# Fitting a nanobody to a Tai4 family immunity protein

The surface this nanobody covers is mostly helical, with a short loop running through it, and it mixes hydrophobic side chains with several acidic ones. It belongs to a T6SS amidase immunity protein of the Tai4 family, from Pluralibacter gergoviae.

Target sequence: MGAKIIHRYYIFMLMIVSLSAAAKVLPETSSFTQQQIFTHWVENRCIGKITADKALVSDANASAAAWLEVSSLPVEVFEKADAAIDKGLKEPLTGSTHYSYNVLKCTLIAQSRDIQHLYSQ

Starting nanobody: QVQLQESGGGLVQAGGSLRLSCAASGNIFGIKWMGWYRQAPGKEREFVAGIRGGITEYADSVKGRFTISRDNAKNTVYLQMNSLKPEDTAVYYCAALDFARFLFYWGQGTQVTVSS

Computed backbone of the complex, before any changes:
Amino acid sequence: MGAKIIHRYYIFMLMIVSLSAAAKVLPETSSFTQQQIFTHWVENRCIGKITADKALVSDANASAAAWLEVSSLPVEVFEKADAAIDKGLKEPLTGSTHYSYNVLKCTLIAQSRDIQHLYSQ
Amino acid sequence: QVQLQESGGGLVQAGGSLRLSCAASGNIFGIKWMGWYRQAPGKEREFVAGIRGGITEYADSVKGRFTISRDNAKNTVYLQMNSLKPEDTAVYYCAALDFARFLFYWGQGTQVTVSS
Repeated sequence: MGAKIIHRYYIFMLMIVSLSAAAKVLPETSSFTQQQIFTHWVENRCIGKITADKALVSDANASAAAWLEVSSLPVEVFEKADAAIDKGLKEPLTGSTHYSYNVLKCTLIAQSRDIQHLYSQ
Repeated sequence: QVQLQESGGGLVQAGGSLRLSCAASGNIFGIKWMGWYRQAPGKEREFVAGIRGGITEYADSVKGRFTISRDNAKNTVYLQMNSLKPEDTAVYYCAALDFARFLFYWGQGTQVTVSS
């Protein structure tokens, strides 16, 4: 009696988990925390500043706009962040060898104290 | 190009009210945020109020006295200013932000003067 009931629930639970694991849908921008949304905006906005490729500039800025769309932060925080990105891009990275590392620099700027302090004010 | 036209400024006594309007025209597709800044003589321009979607934001100095609203059909934002103080005297500028370019557009400004 109890063993047959437990077996049916186990099979049902396994099938539910299997169907969920098969889904390969990118997460929604709105599913991220507000701090992650802000950080991703900074990253994408920064990418749009470090390239001369017009298509990449347009896509990076459009991607940043998608993050801004789901942010609850005041727009003036993003104004200050934009200026802080420009300031951060003027700082040199040490230890360069083969590459300029401007994409890495954008990641580091987004995680910097100056940027993260704007989120937490 | 986006053009912003402010109206509704003027002279009012302390404790009075004014309603500012700002109509946006031109290529407004990417305009997702609109707001108001102000600049008093000898001071830097400062944020007053902003709106995007259903989210409103206010400077601390105007909370509870000013209300921003938007008429999407007219692409117009309003600033209802109540309980006005002499310290509110300034040129008020409408602002709009193009999200996809992160580019601000500015109106020409409208004078608000609050006499004691």

Numbering is sequential along each chain, with no antibody scheme applied. At the outset, the binder's CDR2 lies along the target loop from Ser71 to Pro74, while CDR3 covers the neighbouring helices. All structures and binding outcomes here are computed predictions, not measurements.

## Phe102Glu

Phe102, in the binder's CDR3, rests against target Trp41, Arg45, Leu68, Phe78, Glu79 and Asp82. Where Phe102Glu is made, predicted affinity falls steeply. No reliable pose emerges, plausibly because a carboxylate is unwelcome in a partly hydrophobic pocket that already has two acids. The starting nanobody remains the working design.

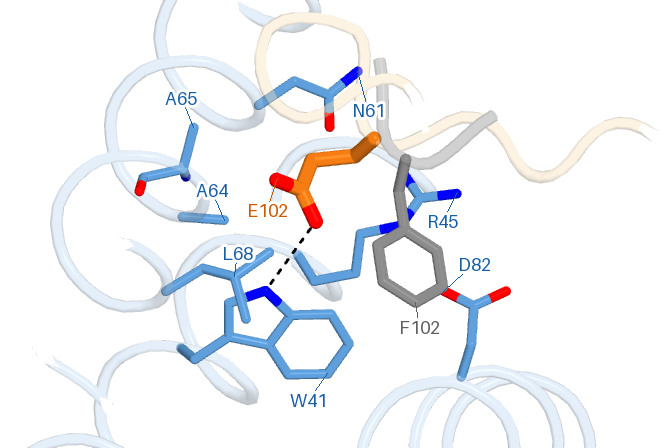
Phe102Glu, with the old side chain in gray, the new one in orange, and target residues including Trp41, Arg45 and Asp82 in blue. Throughout, dashed lines are the polar contacts of just the one model drawn; the discussion ignores those that don't recur across predictions.

## Arg101Leu+Phe102Tyr+Phe104Gln

This design changes Phe102 along with binder Arg101, which grazes target Arg45, and Phe104, which covers target Val75 and Glu79. The interface is predicted to be far worse than the working design's. The binder cannot be placed with confidence, so contacts cannot tell us which mutation is responsible.

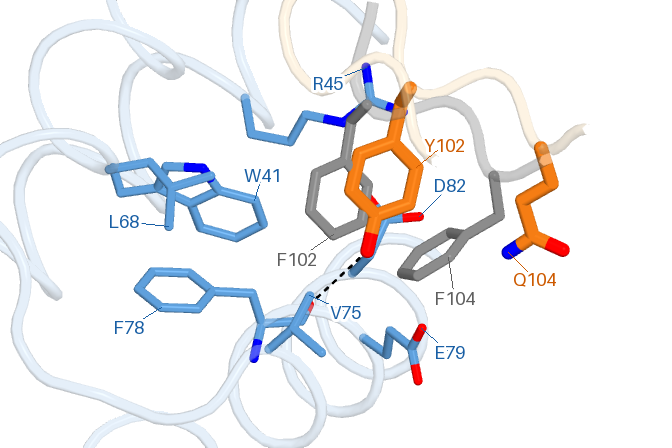
Phe102Tyr and Phe104Gln near target Trp41, Val75, Phe78 and Glu79.

## Phe99Tyr+Arg101Gln+Phe102Asp

Binder Phe99 lies on target Leu68 and Glu69, and here changes together with Arg101 and Phe102. This variant of the working design is expected to be a much weaker binder. Its pose is uncertain, though an acid at 102 is the natural suspect, given what glutamate does alone.

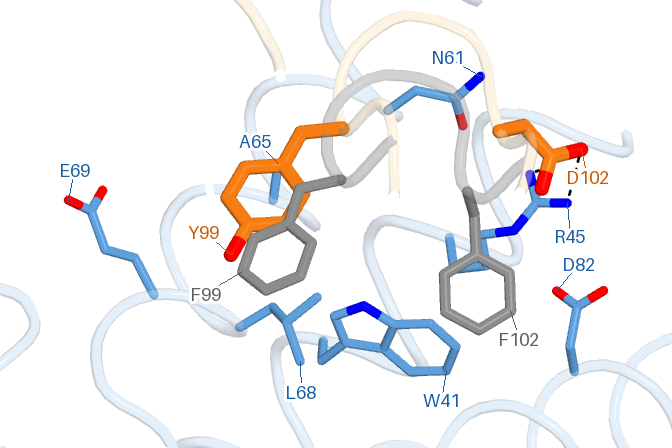
Phe102Asp and Phe99Tyr with target Trp41, Arg45, Leu68 and Glu69.

## Phe99His+Phe102Glu

Both binder rings that touch target Leu68 become polar side chains. In the prediction, this binder badly underperforms the working design. Again there is no trustworthy pose. Phe102Glu suffices for such a loss, so we learn only that histidine does not rescue it.

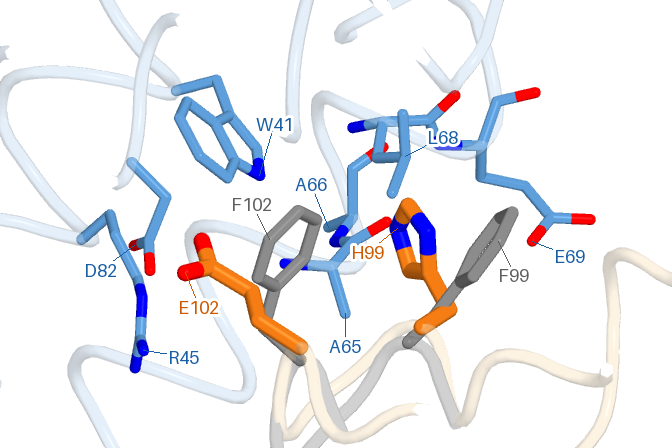
Phe99His+Phe102Glu laid onto the earlier design's pose, beside target Trp41, Arg45, Leu68 and Glu69.

## Arg52Lys+Glu57Tyr

In the binder's CDR2, Arg52 hydrogen-bonds to the backbone of target Leu68, Ser71 and Leu73, while Glu57 touches target Pro74 and bonds to the Val75 backbone. With both mutations made, modelled affinity climbs, and this becomes the working design.

Lys52 keeps the bonds to Leu68 and Ser71. Tyr57 lies against target Ser72 and Pro74 and bonds to the Ser72 backbone, although binder Tyr37 loses its hydrogen bond to target Glu79. Aromatic rings sit well on proline, which may explain the gain, but either mutation could contribute.

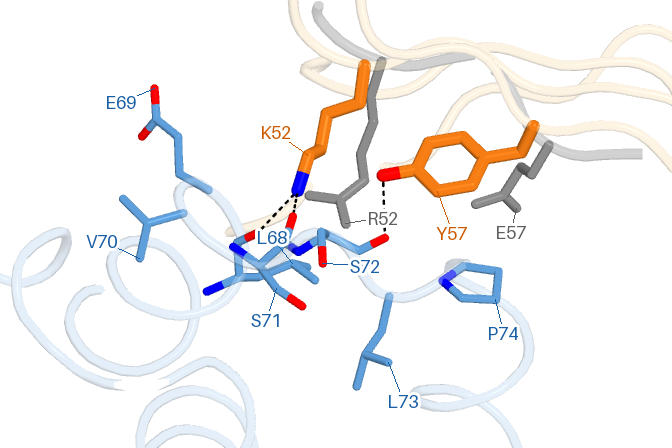
Arg52Lys+Glu57Tyr along the target stretch from Leu68 to Pro74.

## Ala100Val

Ala100, in the binder's CDR3, only just reaches target Asn61 and Ala65. The computed interface with Ala100Val is better than the working design's, and the mutation is carried forward. Valine settles against target Asn61 and Ala62, its two extra methyl groups probably filling space beside the helix.

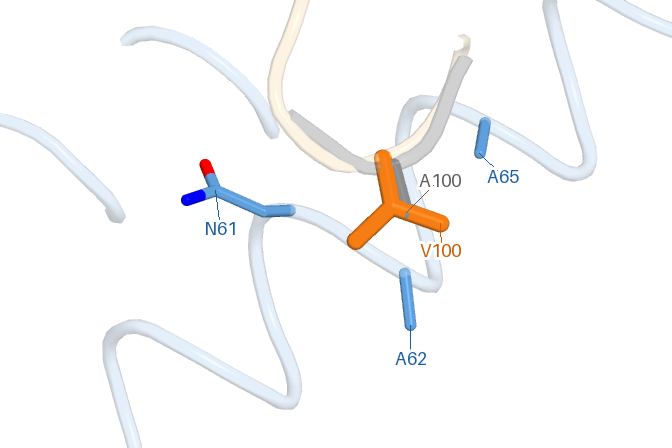
Ala100Val beside target Asn61, Ala62 and Ala65.

## Lys32Asp+Tyr57Ile+Phe99Lys

Lys32, in the binder's CDR1, forms a salt bridge with target Glu69. Tyr57 sits on the target loop, and Phe99 covers target Ala65, Leu68 and Glu69. As a variant of the working design, the triple mutant is predicted to bind far more weakly. It has no dependable pose. Turning a salt bridge into repulsion and removing two rings could each do harm.

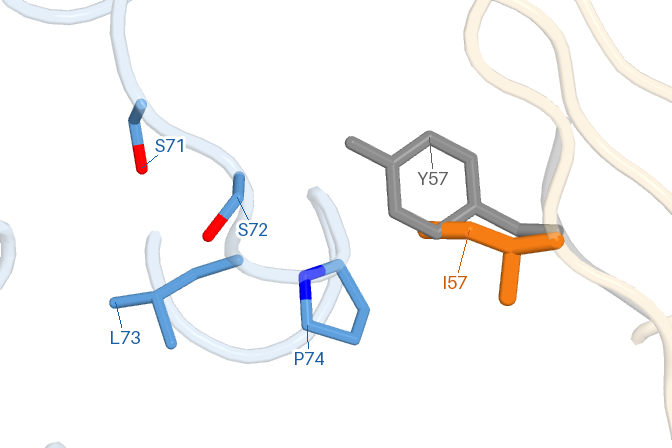
Tyr57Ile laid onto the earlier design's pose, with target Ser71 to Pro74.

## Gly30Asn+Ile55Leu+Tyr57Trp

Binder Gly30 and Ile55 make no consistent contact, whereas Tyr57 engages target Ser72 and Pro74. The binder with these mutations is predicted to outbind the working design, and takes its place.

Leu55 now reaches target Ser72, and Trp57 spreads over target Leu73 and Pro74. Asn30 finds no steady partner. The tyrosine's hydrogen bond goes, as does the contact between binder Phe47 and target Glu76. Broader nonpolar cover of the loop seems to outweigh those losses, though no mutation is isolated.

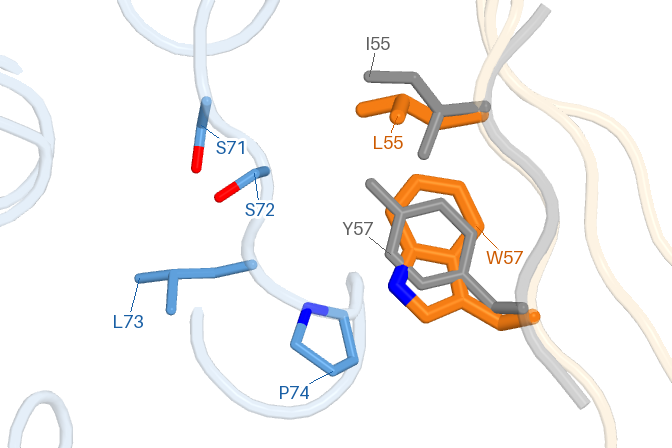
Tyr57Trp and Ile55Leu at target Ser71, Ser72, Leu73 and Pro74.

## Phe102Asn

Binder Phe102 still occupies the pocket lined by target Trp41, Leu68 and Phe78. Where asparagine replaces it, expected affinity drops sharply. Asn102 touches target Arg45 and hydrogen-bonds to Asp82, but leaves the hydrophobic lining uncovered. Since asparagine is neutral, lost packing appears costly even without charge repulsion.

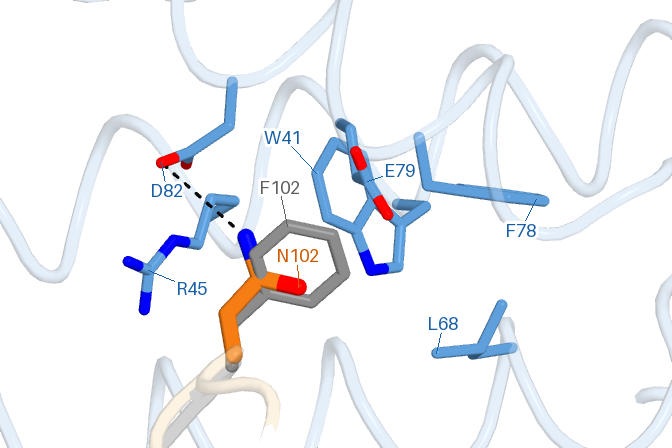
Phe102Asn among target Trp41, Arg45, Phe78 and Asp82.

## Phe102Tyr+Phe104Asp

The binder's pocket ring gains a hydroxyl, and Phe104, lying on target Val75 and Glu79, becomes an acid. The modelled interface is far poorer than the working design's. Tyr102 keeps target Trp41, Arg45 and Asp82 and bonds to the backbone of Phe78 and Glu79, while Asp104 makes no lasting contact. Repulsion from Glu79 may add to the lost packing.

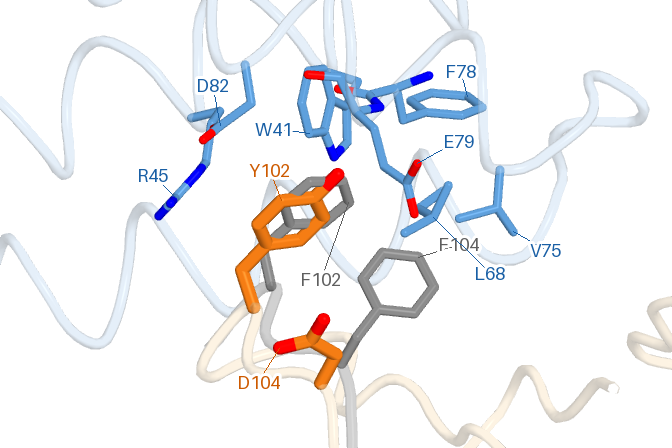
Phe102Tyr+Phe104Asp with target Trp41, Val75, Phe78 and Glu79.

## Phe29Ser+Trp57Glu

Binder Phe29 has no steady contact, while Trp57 covers target Leu73 and Pro74. This variant is predicted to be a weaker binder than the working design. Ser29 likewise stays out of the interface, and Glu57 retains only Pro74. Reduced cover of the loop is the likelier cause, although Phe29 could help shape CDR1.

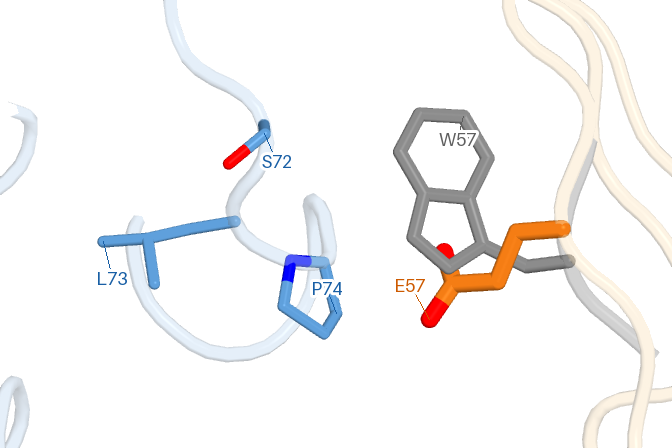
Trp57Glu beside target Ser72, Leu73 and Pro74.

## Lys52Arg+Val100Ala

Two binder positions revert: Lys52, now bonded to the backbone of target Leu68, Glu69 and Ser71, and Val100, which meets target Asn61 and Ala62. The resulting binder is computed to fall far short of the working design.

Arg52 leans on Glu69 and keeps the Glu69 and Ser71 bonds but misses Leu68. Ala100 only brushes the helix, and binder Leu55 loses target Ser72. The earlier gain from valine alone suggests that its removal matters, and the bulkier arginine may also displace CDR2.

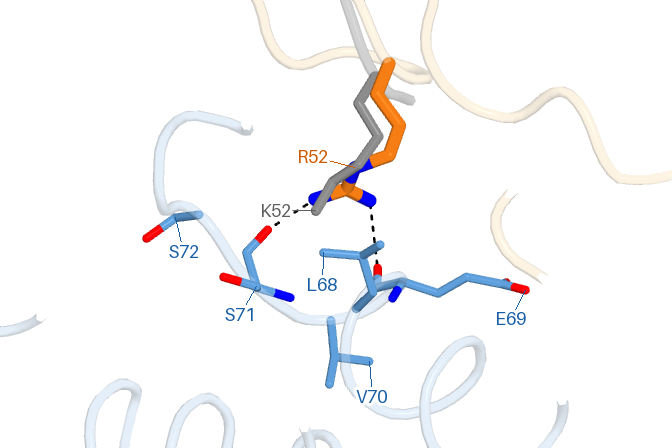
Lys52Arg with target Leu68 to Ser72.

## Trp57Asp+Arg101Gly

Binder Trp57 lies across target Leu73 and Pro74, and Arg101 skims target Arg45. With both replaced, predicted affinity declines. Asp57 touches only Pro74. The Gly101 backbone bonds to Arg45, and binder Tyr37 regains its bond to target Glu79, but these apparently cannot make up for the missing indole.

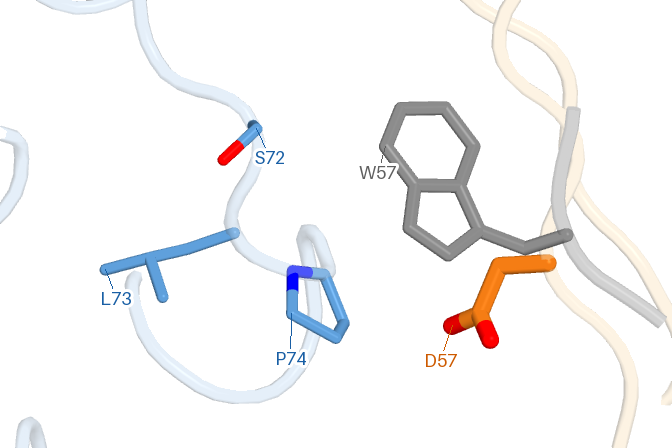
Trp57Asp against target Ser72, Leu73 and Pro74.

## Arg101Gln+Phe104Leu

Here binder Arg101, at the fringe near target Arg45, changes along with Phe104, which rests on target Val75 and Glu79. The predicted interface is about equal to that of the working design, which is retained. Gln101 still grazes Arg45, and Leu104 scarcely reaches Glu79. Neither the charge at 101 nor the ring at 104 looks essential.

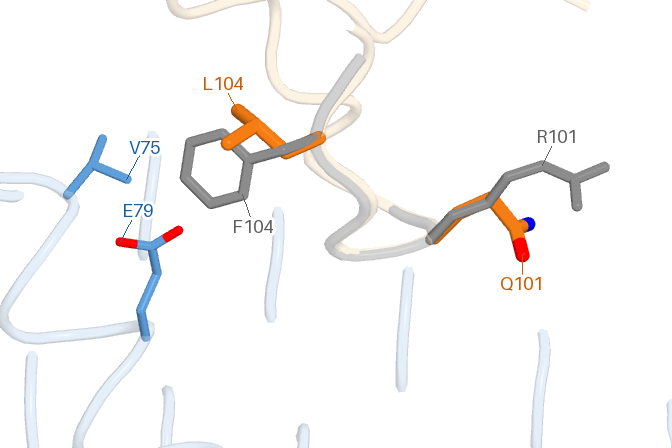
Arg101Gln+Phe104Leu with target Val75 and Glu79.

## Phe99Leu+Phe102Met

Binder Phe99, on target Ala65, Leu68 and Glu69, and Phe102, in the pocket, both lose their rings but stay hydrophobic. As a variant of the working design, this is modelled as a weaker binder. Leu99 keeps the same partners, whereas Met102 holds only target Trp41, Arg45 and Phe78. That points toward an underfilled pocket, without clearing Leu99.

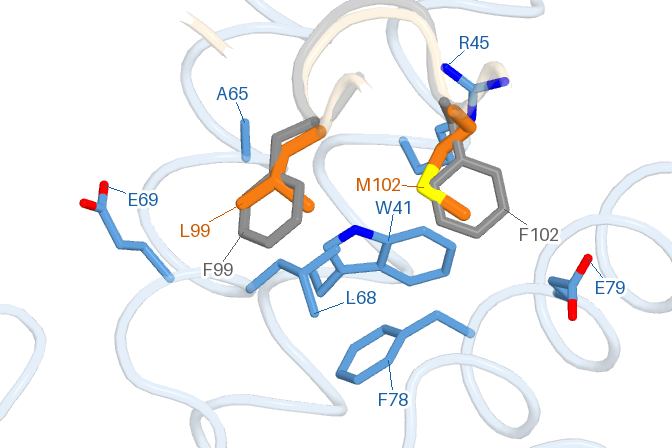
Phe99Leu+Phe102Met among target Trp41, Arg45, Leu68, Glu69 and Phe78.

## Phe102Tyr

The only change is a hydroxyl on binder Phe102, whose ring spans the pocket from target Leu68 to Asp82. This binder is expected to underperform the working design. Tyr102 keeps most partners and bonds to the target Glu79 backbone, but loses Leu68, perhaps because the ring shifts to accommodate the hydroxyl. The loss is milder than with Phe102Tyr+Phe104Asp, implying that Asp104 carries its own cost.

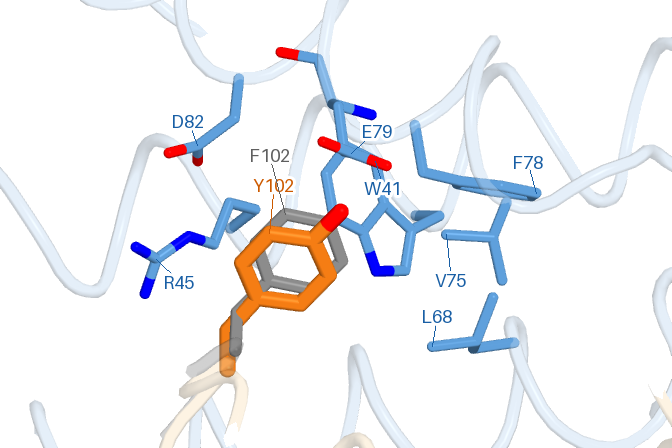
Phe102Tyr among target Trp41, Leu68, Phe78, Glu79 and Asp82.

## Leu97Met+Val100Ile

Binder Leu97 touches target Val75, and Val100 sits on target Asn61 and Ala62. Where both are lengthened, computed affinity goes down. Met97 still meets Val75, and Ile100 adds target Ala65, so the contacts do not explain the loss.

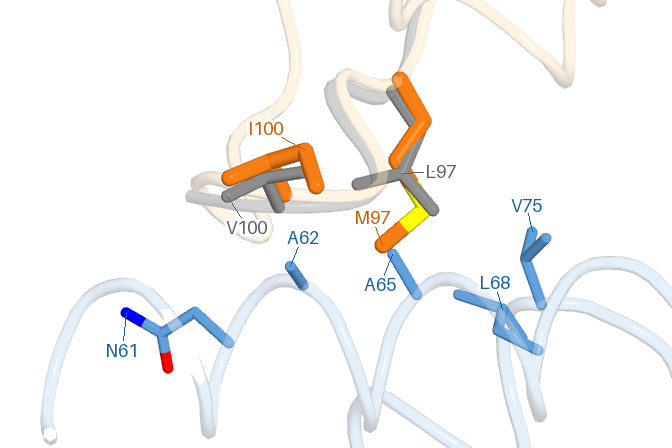
Leu97Met+Val100Ile near target Asn61, Ala62, Ala65 and Val75.

## Lys52Leu+Val100Phe

Binder Lys52 donates hydrogen bonds to the target backbone leading into the loop, and Val100 lies against the target helix. With these mutations, the interface is predicted to be worse than the working design's. Leu52 only brushes target Leu68, Glu69 and Ser71, while Phe100 keeps valine's partners and extends to target Ser58. Losing the hydrogen bonds is a likely cause, though the large ring may also fit poorly.

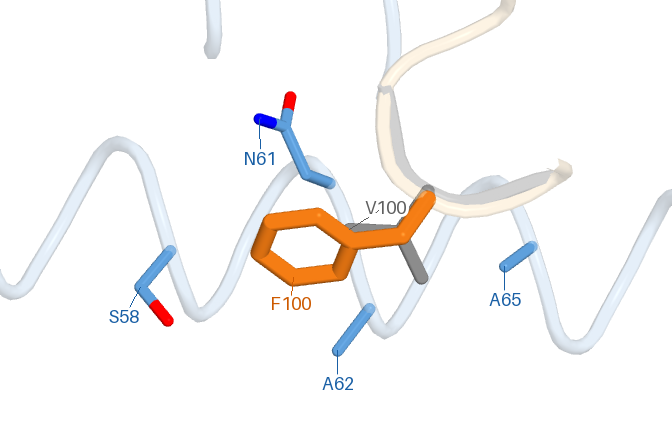
Val100Phe beside target Ser58, Asn61, Ala62 and Ala65.

## Gly30Asn+Arg52Lys+Ile55Leu+Glu57Trp+Ala100Val

The best design overall carries these five mutations. Its interface is modelled with confidence, and it is predicted to bind far better than the starting nanobody.

Final sequence: QVQLQESGGGLVQAGGSLRLSCAASGNIFNIKWMGWYRQAPGKEREFVAGIKGGLTWYADSVKGRFTISRDNAKNTVYLQMNSLKPEDTAVYYCAALDFVRFLFYWGQGTQVTVSS

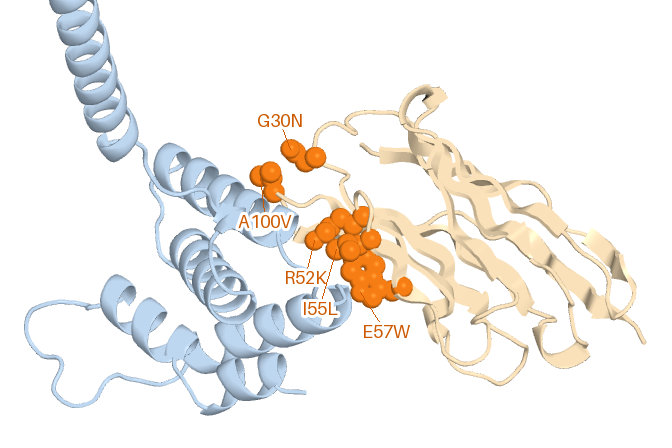
The whole final complex, with the target in pale blue, the binder in pale orange, and side chains that differ from the start as orange spheres.

## What this target wants from a binder

Above all, the predictions favor phenylalanine at binder position 102, filling the pocket formed by target Trp41, Arg45, Leu68, Phe78, Glu79 and Asp82. Designs with an acid or asparagine there fare much worse, and even tyrosine is a step down. At 100 they favor valine over alanine against target Asn61 and Ala62. Larger residues there, tried only alongside other mutations, show no benefit.

Along the target loop, the favored binder combination is Lys52 for backbone hydrogen bonds, Leu55 on Ser72, and Trp57 over Leu73 and Pro74. Both designs that put an acid back at 57 lose ground.

Around these, binder Lys32 pairs with target Glu69, Phe99 covers target Ala65, Leu68 and Glu69, and Trp33, Leu97 and Phe104 gather on target Val75, though none of them is tested alone. Binder position 101 appears to accept glutamine, and 104 appears to accept leucine but not aspartate. In general, the predictions argue against placing acids near this target's carboxylates, and against trading close hydrophobic packing for an extra hydrogen bond.